Substitutions in an antibody Fv modelled against a Streptococcus ictaluri MGA domain

The target was the M protein trans-acting positive regulator (MGA) HTH domain protein of Streptococcus ictaluri.

Target sequence: MKIDHLMTKDRSAQYQMMRSLHKVKNGLALKDLMTQLKLSKVTLIKYIDQLNHLFKDKEIVACLSSDEDSLYLEMSTYLSWTSIQSLLLEDSLSYQNE

Starting heavy (HC) and light (LC) chains, each numbered sequentially: VH: EVQLVESGGGLMRPGGSLKLSCAASGFTFKDHDLSWVRQTPEKRLEWVAYIFNRRSNKYYADTEKGRFTISRDNAKNTLYLQLSSLKIEDTAMYYCVRLATDDTINEYWGQGTSVTVSS VL: DIKMTQSPSSMYASLGERVTFTCKASQDVDEAVSWFQQRPGKSPKTLIYRADELNDGVPSRFSGSGSGQDYSLTISSLEYEDMGVYFCLQALRLPPTFGGGTKLELK

Here is the predicted structure of the unmutated complex.
């Protein structure tokens, strides 16, 4: 019942993270994402792991990947942003990471 | 000029193996995602495998997991598909596909290489 | 697996006609639908990504639309070079799956 309100908060931050990554061609610096979203590095890494788990569980051809300083969204060219929005709004998990 | 040239197809018996190659030229190979798609003798199109340009993940059609392996060599501008434990149902024309990027909104298909599996 | 249904298997039209192809998914595919043309004896060619985005070099007489489970491809005015087979693809979920195709023939 009330769990959807908690997931909406975490999901909202993850949605903004995905939207920012989707708008750019060459990834975003981790520091810039942390500043923009007002997140610690630990929380950012947690969100990355949660999103990659979600993509795998839902069998979506997408992943978040990083090098030393930047985060990239790799998303099949066949997928639309609507596909990602629907996935994030539809999914209600994240109990283990609250 | 963009070119994708598939090779390595042939006639095989069930249980055999082949490695298909796709030699690419005329574009920045490392910037593109790539995939393999096959067309059966009945003209049905079947998606086979997908590989990201950063090689973080590979994706396969679920029915044949473990039998096929997609790989790329960015130094040689070449995409590969290793086919193992071939079945008659693997008979098809195999196409290399260069997927679009944000800068290049032009998906390109090769000419295909033919694989025939028969007893 | 998500099934993509294209029916009928063949369509007939005259030059200059408006032609619409339809594709129905067995579940919502959230606009992750692409369209392909295969002319006789040729490799497939991508026309449309993500329900409605034209691939570069595709003539503007082609357009795509749809949402949820129902998608369409339209040729506003049929030209001779448009003869061939048209396929849809869902790529929301693994495995991506093609429709069976609709052959377009000149009346």
């Amino acid at each position: 019942m009330k769990i959807d309100h908690l997931m909406t908060k975490d999901r909202s931050a993850q949605y903004q993270m995905m939207r920012s990554l989707h708008k750019v061609k060459n990834g975003l610096a981790l520091k810039d994402l942390m500043t923009q979203l007002k997140l610690s590095k630990v929380t950012l890494i947690k969100y990355i792991d949660q999103l990659n788990h979600l993509f795998k569980d839902k069998e979506i051809v997408a992943c978040l990947s990083s090098d030393e300083d930047s985060l990239y969204l790799e998303m099949s060219t066949y997928l639309s942003w609507t596909s990602i929005q629907s996935l994030l709004l539809e999914d209600s998990l994240s109990y283990q990471n609250e | 000029e963009v070119q994708l040239v598939e090779s390595g197809g042939g006639l095989m018996r069930p249980g055999g193996s082949l490695k298909l190659s796709c030699a690419a030229s005329g574009f920045t190979f490392k910037d593109h995602d790539l995939s393999w798609v096959r067309q059966t003798p009945e003209k049905r199109l079947e998606w086979v495998a997908y590989i990201f340009n950063r090689r973080s993940n590979k994706y396969y059609a679920d029915t044949e997991k473990g039998r096929f392996t997609i790989s790329r060599d960015n130094a040689k501008n070449t995409l590969y598909l290793q086919l193992s434990s071939l079945k008659i149902e693997d008979t098809a024309m195999y196409y290399c596909v260069r997927l679009a990027t944000d800068d290049t909104i032009n998906e390109y298909w090769g000419q295909g290489t033919s694989v025939t599996v028969s007893s | 697996d998500i099934k993509m249904t294209q029916s009928p298997s063949s369509m007939y039209a005259s030059l200059g006609e408006r032609v619409t192809f339809t594709c129905k998914a067995s579940q919502d595919v959230d606009e992750a639908v692409s369209w392909f043309q295969q002319r006789p004896g040729k490799s497939p060619k991508t026309l449309i990504y993500r329900a409605d985005e034209l691939n570069d070099g595709v003539p503007s007489r082609f357009s795509g639309s749809g949402s949820g489970q129902d998608y369409s491809l339209t040729i506003s005015s049929l030209e001779y070079e448009d003869m061939g087979v048209y396929f849809c693809l869902q790529a929301l979920r693994l495995p991506p799956t093609f429709g069976g195709g609709t052959k377009l023939e000149l009346k």

All structures and binding outcomes were predicted by computation, and none was measured.

Trial 1. LC E31D and LC A32S replaced a glutamate that grazed target Thr82 and an alanine that grazed target Tyr78, Leu79 and Ser83. The predicted effect on binding was favorable. Asp31 hydrogen-bonded to Thr82, while Ser32 lay against Leu79 and hydrogen-bonded to Ser83 and the backbone of target Ser80. Short polar side chains probably suited this hydroxyl-rich patch, although their contributions were not separated. Both were carried forward in the parent, the best design so far.

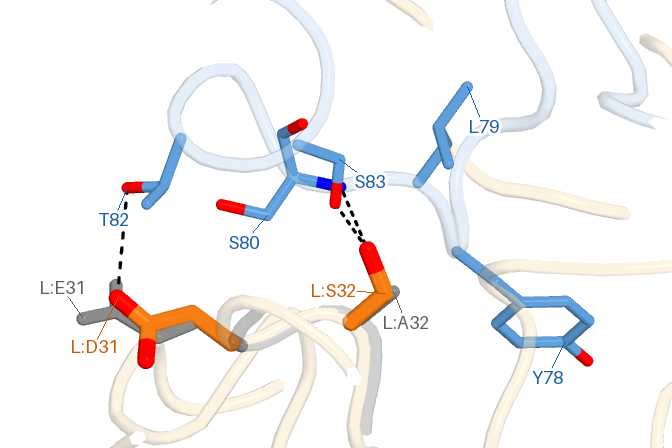
LC E31D and A32S with target Tyr78, Leu79, Ser80, Thr82 and Ser83 (old side chains gray, new ones orange, target residues blue). Dashes in these pictures mark polar contacts in a single prediction; only those that persist from model to model count as bonds in the text.

Trial 2. HC F52M was paired with HC A100V. Phe52 had rested on target Val61, Glu74, Met75 and Ser76, and Ala100 had brushed target Thr77. The pair made for a much worse predicted binder and was discarded. No reliable complex emerged, so new contacts could not be assigned. Flexible methionine may have fitted less well than the flat ring, or valine may have crowded Thr77.

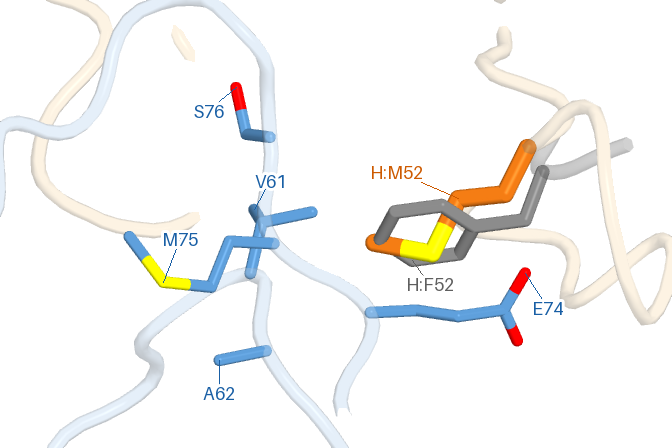
HC F52M with target Val61, Ala62, Glu74, Met75 and Ser76.

Trial 3. HC F52K changed the same phenylalanine, while HC R55S removed an arginine that contacted target Ser65 and hydrogen-bonded to the backbone of target Ser66. Afterward, the Fv was predicted to bind far more loosely, and the parent was retained. The binding mode was uncertain. Placing a charge against nonpolar Val61 was a plausible cost, but the trial isolated neither substitution.

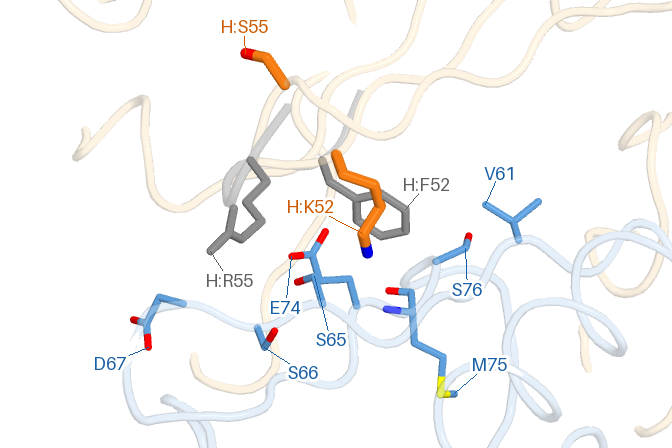
HC F52K and R55S with target Val61, Ser65, Ser66 and Glu74 to Ser76.

Trial 4. HC Y59L was combined with LC L89D. Tyr59 had contacted target Val61 and hydrogen-bonded to the backbone of target Ala62, and Leu89 had lain against target Tyr78. The modelled effect was strongly detrimental, and neither was kept. No dependable structure was obtained. Burying aspartate beside the Tyr78 ring was probably costly, though losing the Tyr59 hydroxyl may also have contributed.

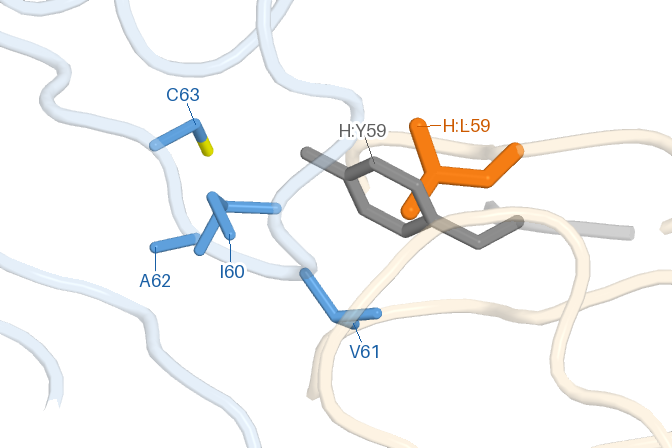
HC Y59L with target Ile60, Val61, Ala62 and Cys63.

Trial 5. LC D31Q replaced the aspartate that hydrogen-bonded to target Thr82. It gave a worse predicted binder and was dropped. Gln31 only skimmed target Ser80 and Thr82, and LC Asp30 lost its contact with Thr82. Since the original glutamate had also lacked the hydrogen bond, aspartate's shorter reach appeared to suit this site.

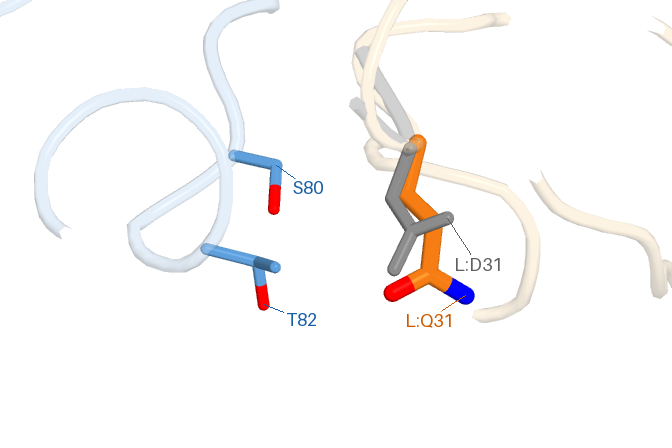
LC D31Q with target Ser80 and Thr82.

Trial 6. HC F52I alone replaced the ring spanning target Val61 and Glu74 to Ser76. The Fv was then expected to bind much more weakly, so Phe52 stayed. The complex could not be modelled with confidence. Hydrophobicity alone seemed insufficient here, perhaps because isoleucine branches close to the backbone and fitted this surface poorly.

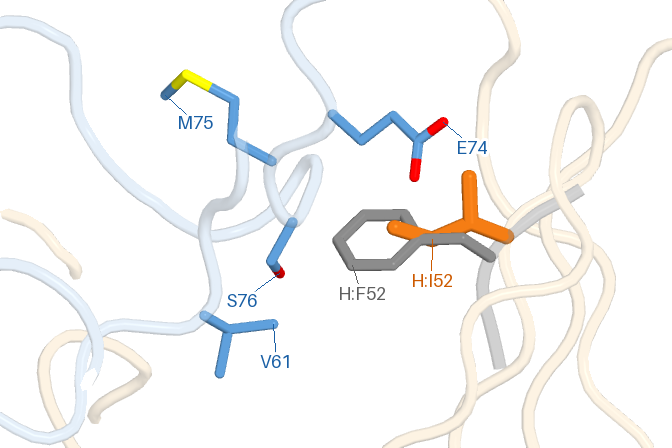
HC F52I with target Val61, Glu74, Met75 and Ser76.

Trial 7. HC Y59W and HC D102P replaced the tyrosine contacting target Val61 and Ala62 and an aspartate at the fringe of target Lys25. Their predicted effect was detrimental, and the parent stood. Trp59 still met Val61 but lacked the hydrogen bond to Ala62. Pro102 made no persistent contact, while HC Asp103 gained contact with Lys25. The bulkier ring, the lost negative charge or a stiffened loop could each have been responsible.

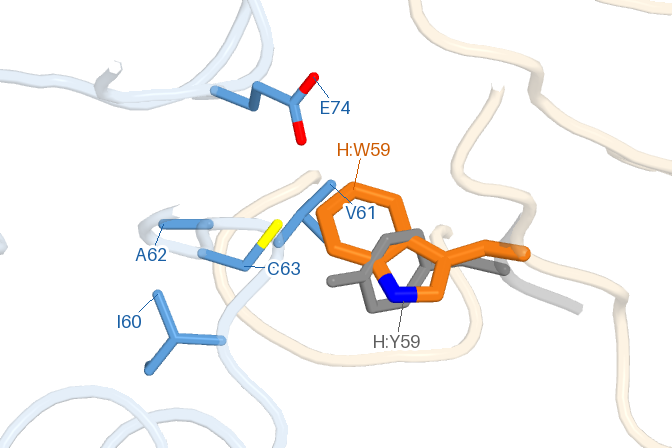
HC Y59W with target Ile60 to Cys63 and Glu74.

Trial 8. LC P96F replaced a CDR-L3 proline that had no stable contact with the target. It made for a far better predicted binder and was adopted. Phe96 packed against both target Val61 and Tyr78, probably filling unused space between two hydrophobic side chains. LC Asp30 and Ser32 gained hydrogen bonds to target Ser80, while HC Tyr59 lost its bond to target Ala62.

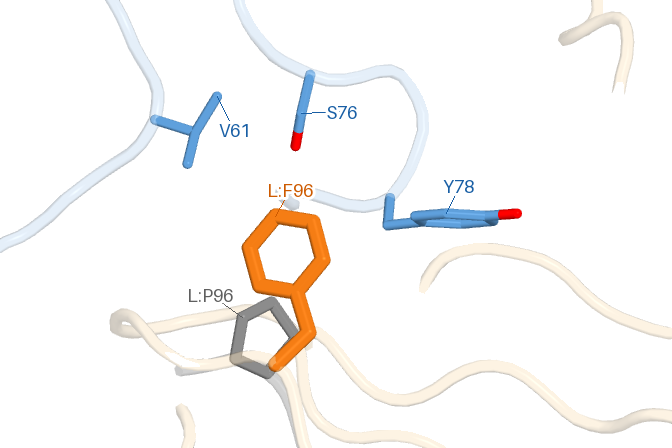
LC P96F with target Val61, Ser76 and Tyr78.

Trial 9. HC D33H accompanied LC Y49W. Asp33 had lightly touched target Met75 and Thr77, and the framework residue Tyr49 had rested on target Tyr78. With both changes, the Fv was predicted to bind more loosely, and neither was retained. His33 remained peripheral, and Trp49 contacted Thr77 instead of Tyr78. LC Arg50 gained a hydrogen bond to the backbone of target Leu79, but LC Asp31 and Ser32 lost bonds to target Thr82 and Ser80, respectively. The larger rings may have disturbed the surrounding fit.

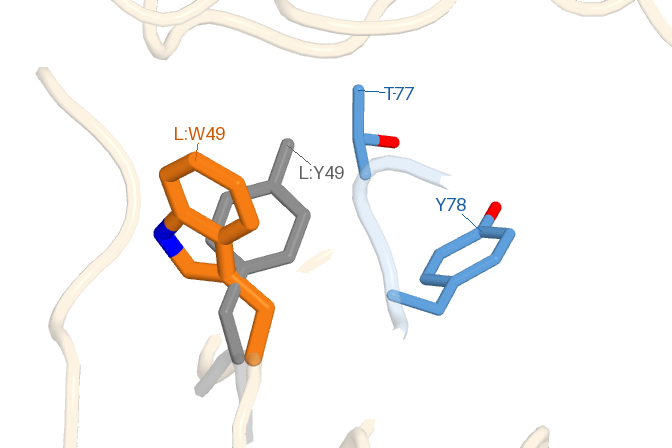
LC Y49W with target Thr77 and Tyr78.

Trial 10. HC E107K reversed the charge of a CDR-H3 glutamate that lay against target Tyr78 and hydrogen-bonded to it. The computed effect was strongly detrimental, and Glu107 was kept. Lys107 contacted target Thr77 instead, and LC Tyr49 also lost contact with Tyr78. Lysine cannot accept a hydrogen bond from the tyrosine hydroxyl, which probably accounted for part of the loss.

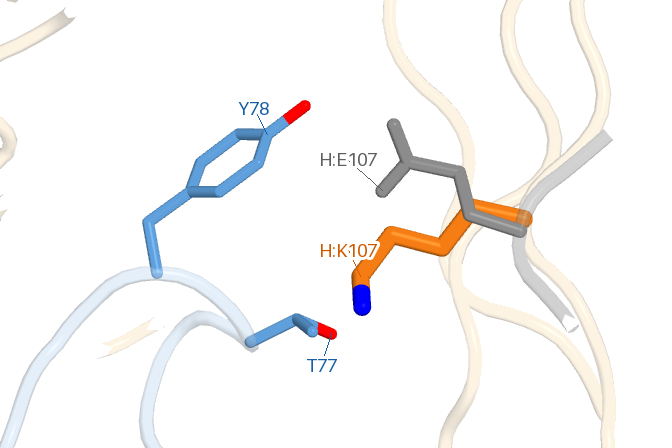
HC E107K with target Thr77 and Tyr78.

Trial 11. HC Y59N removed a ring that by now contacted only target Val61. It gave an essentially unchanged predicted binder and was not adopted. Asn59 made no lasting contact, but HC Ser56, Lys58 and Tyr60 gained contacts with target Glu74, Cys63 and Val61, respectively. These may have offset the missing ring and the packing lost by HC Phe52, Arg54 and Glu107.

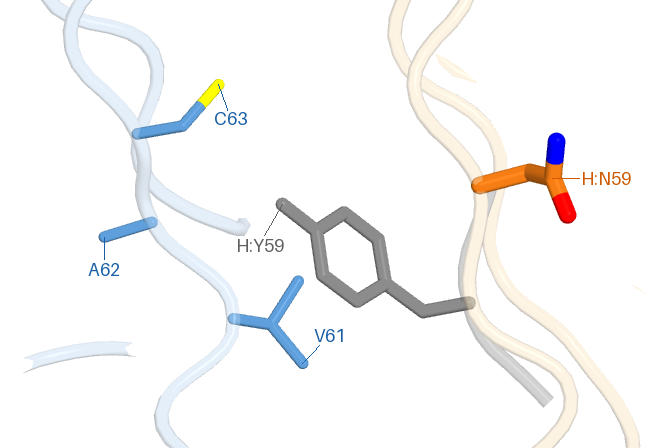
HC Y59N with target Val61, Ala62 and Cys63.

Trial 12. LC R50T shortened an arginine that hydrogen-bonded to the backbone of target Thr77 and lay along target Tyr78, Leu79 and Ser80. The Fv was expected to bind about as before, and the parent was unchanged. Thr50 preserved that packing without the hydrogen bond, while LC Ser32 lost contact with Leu79. Covering this loop apparently mattered more than the charge or the bond.

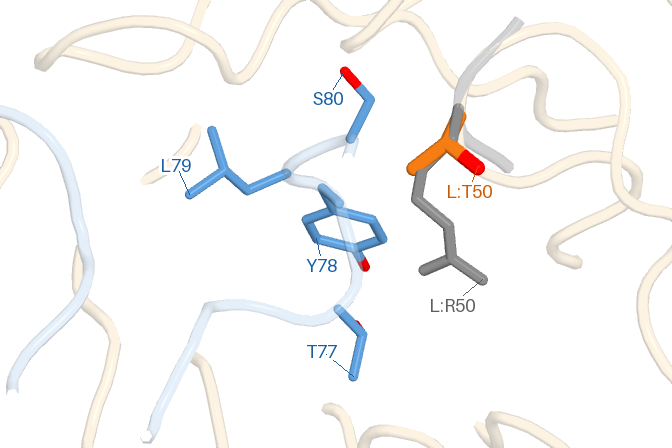
LC R50T with target Thr77 to Ser80.

Trial 13. HC L99M and LC S34N changed two neighbors of target Tyr78, which Leu99 had packed against and Ser34 had only grazed. The predicted effect was neutral, and neither was carried forward. Both new residues contacted Tyr78, and Asn34 hydrogen-bonded to its backbone. CDR-L1 gained backbone hydrogen bonds to target Ser83 but lost bonds to target Ser80, so gains and losses may have cancelled.

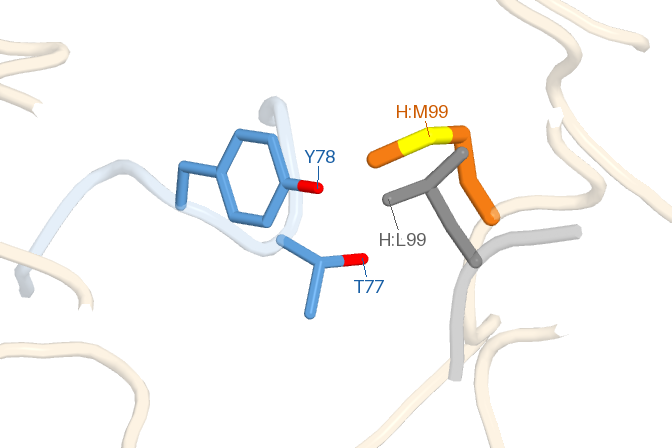
HC L99M with target Thr77 and Tyr78.

Trial 14. HC F52L was paired with LC R93K. Phe52 had covered target Val61, Ala62 and Glu74 to Ser76, and Arg93 had contacted target Lys58 and hydrogen-bonded to its backbone. The pair made for a roughly unchanged predicted binder, so the parent remained. Leu52 packed only on Glu74, Lys93 contacted target Glu59, and HC Asn53 gained a backbone hydrogen bond to Glu74. The contacts did not explain why leucine was tolerated when isoleucine was not. Its different branching, the accompanying lysine or support from LC Phe96 may have helped.

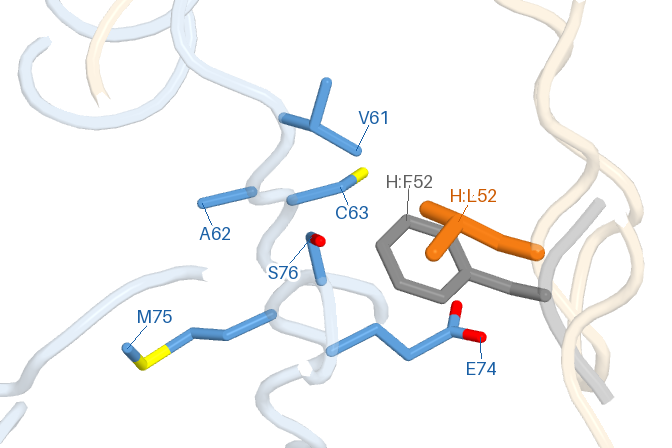
HC F52L with target Val61 to Cys63 and Glu74 to Ser76.

Trial 15. HC R55S was combined with LC L94T. Arg55 had contacted target Ser65 and Ser66, while Leu94 had packed on target Glu59 and Val61 and shared a backbone hydrogen bond with Glu59. The Fv was then predicted to bind more tightly, and both were kept. Ser55 hydrogen-bonded to target Glu74 through its side chain and backbone. Thr94 preserved the Glu59 contacts but left Val61, and HC Phe52 and Asn57 gained contact with target Cys63. A small hydroxyl may have let CDR-H2 settle against Glu74, although neither substitution was tested alone. This suggested that F52K was the likelier cause of the loss in trial 3.

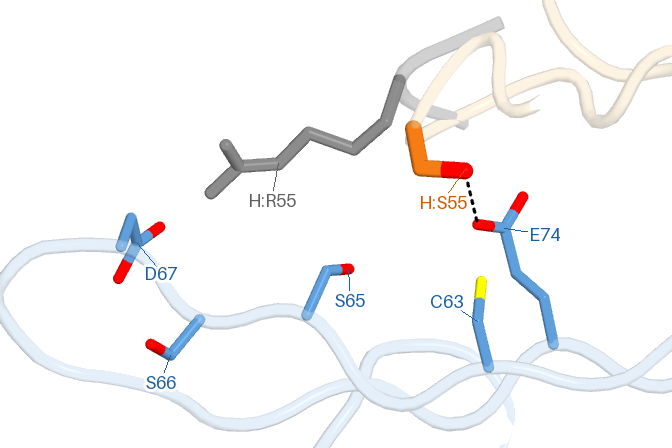
HC R55S with target Cys63, Ser65, Ser66, Asp67 and Glu74.

The best design, from trial 15, carried HC R55S and LC E31D, A32S, L94T and P96F. It had a confidently modelled interface and was predicted to bind far better than the starting Fv.

Final sequences: VH: EVQLVESGGGLMRPGGSLKLSCAASGFTFKDHDLSWVRQTPEKRLEWVAYIFNRSSNKYYADTEKGRFTISRDNAKNTLYLQLSSLKIEDTAMYYCVRLATDDTINEYWGQGTSVTVSS VL: DIKMTQSPSSMYASLGERVTFTCKASQDVDDSVSWFQQRPGKSPKTLIYRADELNDGVPSRFSGSGSGQDYSLTISSLEYEDMGVYFCLQALRTPFTFGGGTKLELK

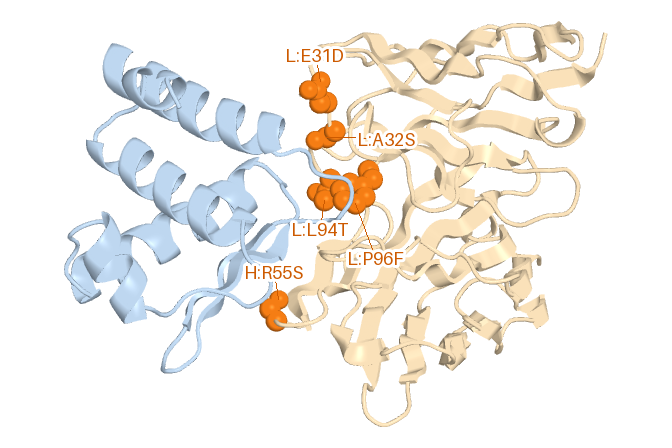
The final complex, with the target pale blue, the binder pale orange and side chains differing from the start shown as orange spheres.

Overall, the predictions favored enclosing target Tyr78 with nonpolar and aromatic side chains (HC Leu99 and LC Tyr49, Leu89 and Phe96), together with a hydrogen-bond acceptor at HC Glu107. The clearest single gain came from an aromatic ring at LC 96, which bridged target Tyr78 and Val61. Phenylalanine at HC 52 gave the broadest coverage of the target strands around Val61 and Glu74, although leucine was tolerated in one pairing. Short polar residues were favored at the edges, with LC Asp31 and Ser32 facing target Ser80, Thr82 and Ser83, and HC Ser55 facing target Glu74. HC Tyr59 and LC Arg50 were replaceable once Phe96 was present.

The predictions argued against isoleucine at HC 52, lysine at HC 107 and the longer glutamine or glutamate at LC 31. On the weaker evidence of paired substitutions, they also disfavored methionine or lysine at HC 52, aspartate at LC 89, and tryptophan at HC 59 or LC 49.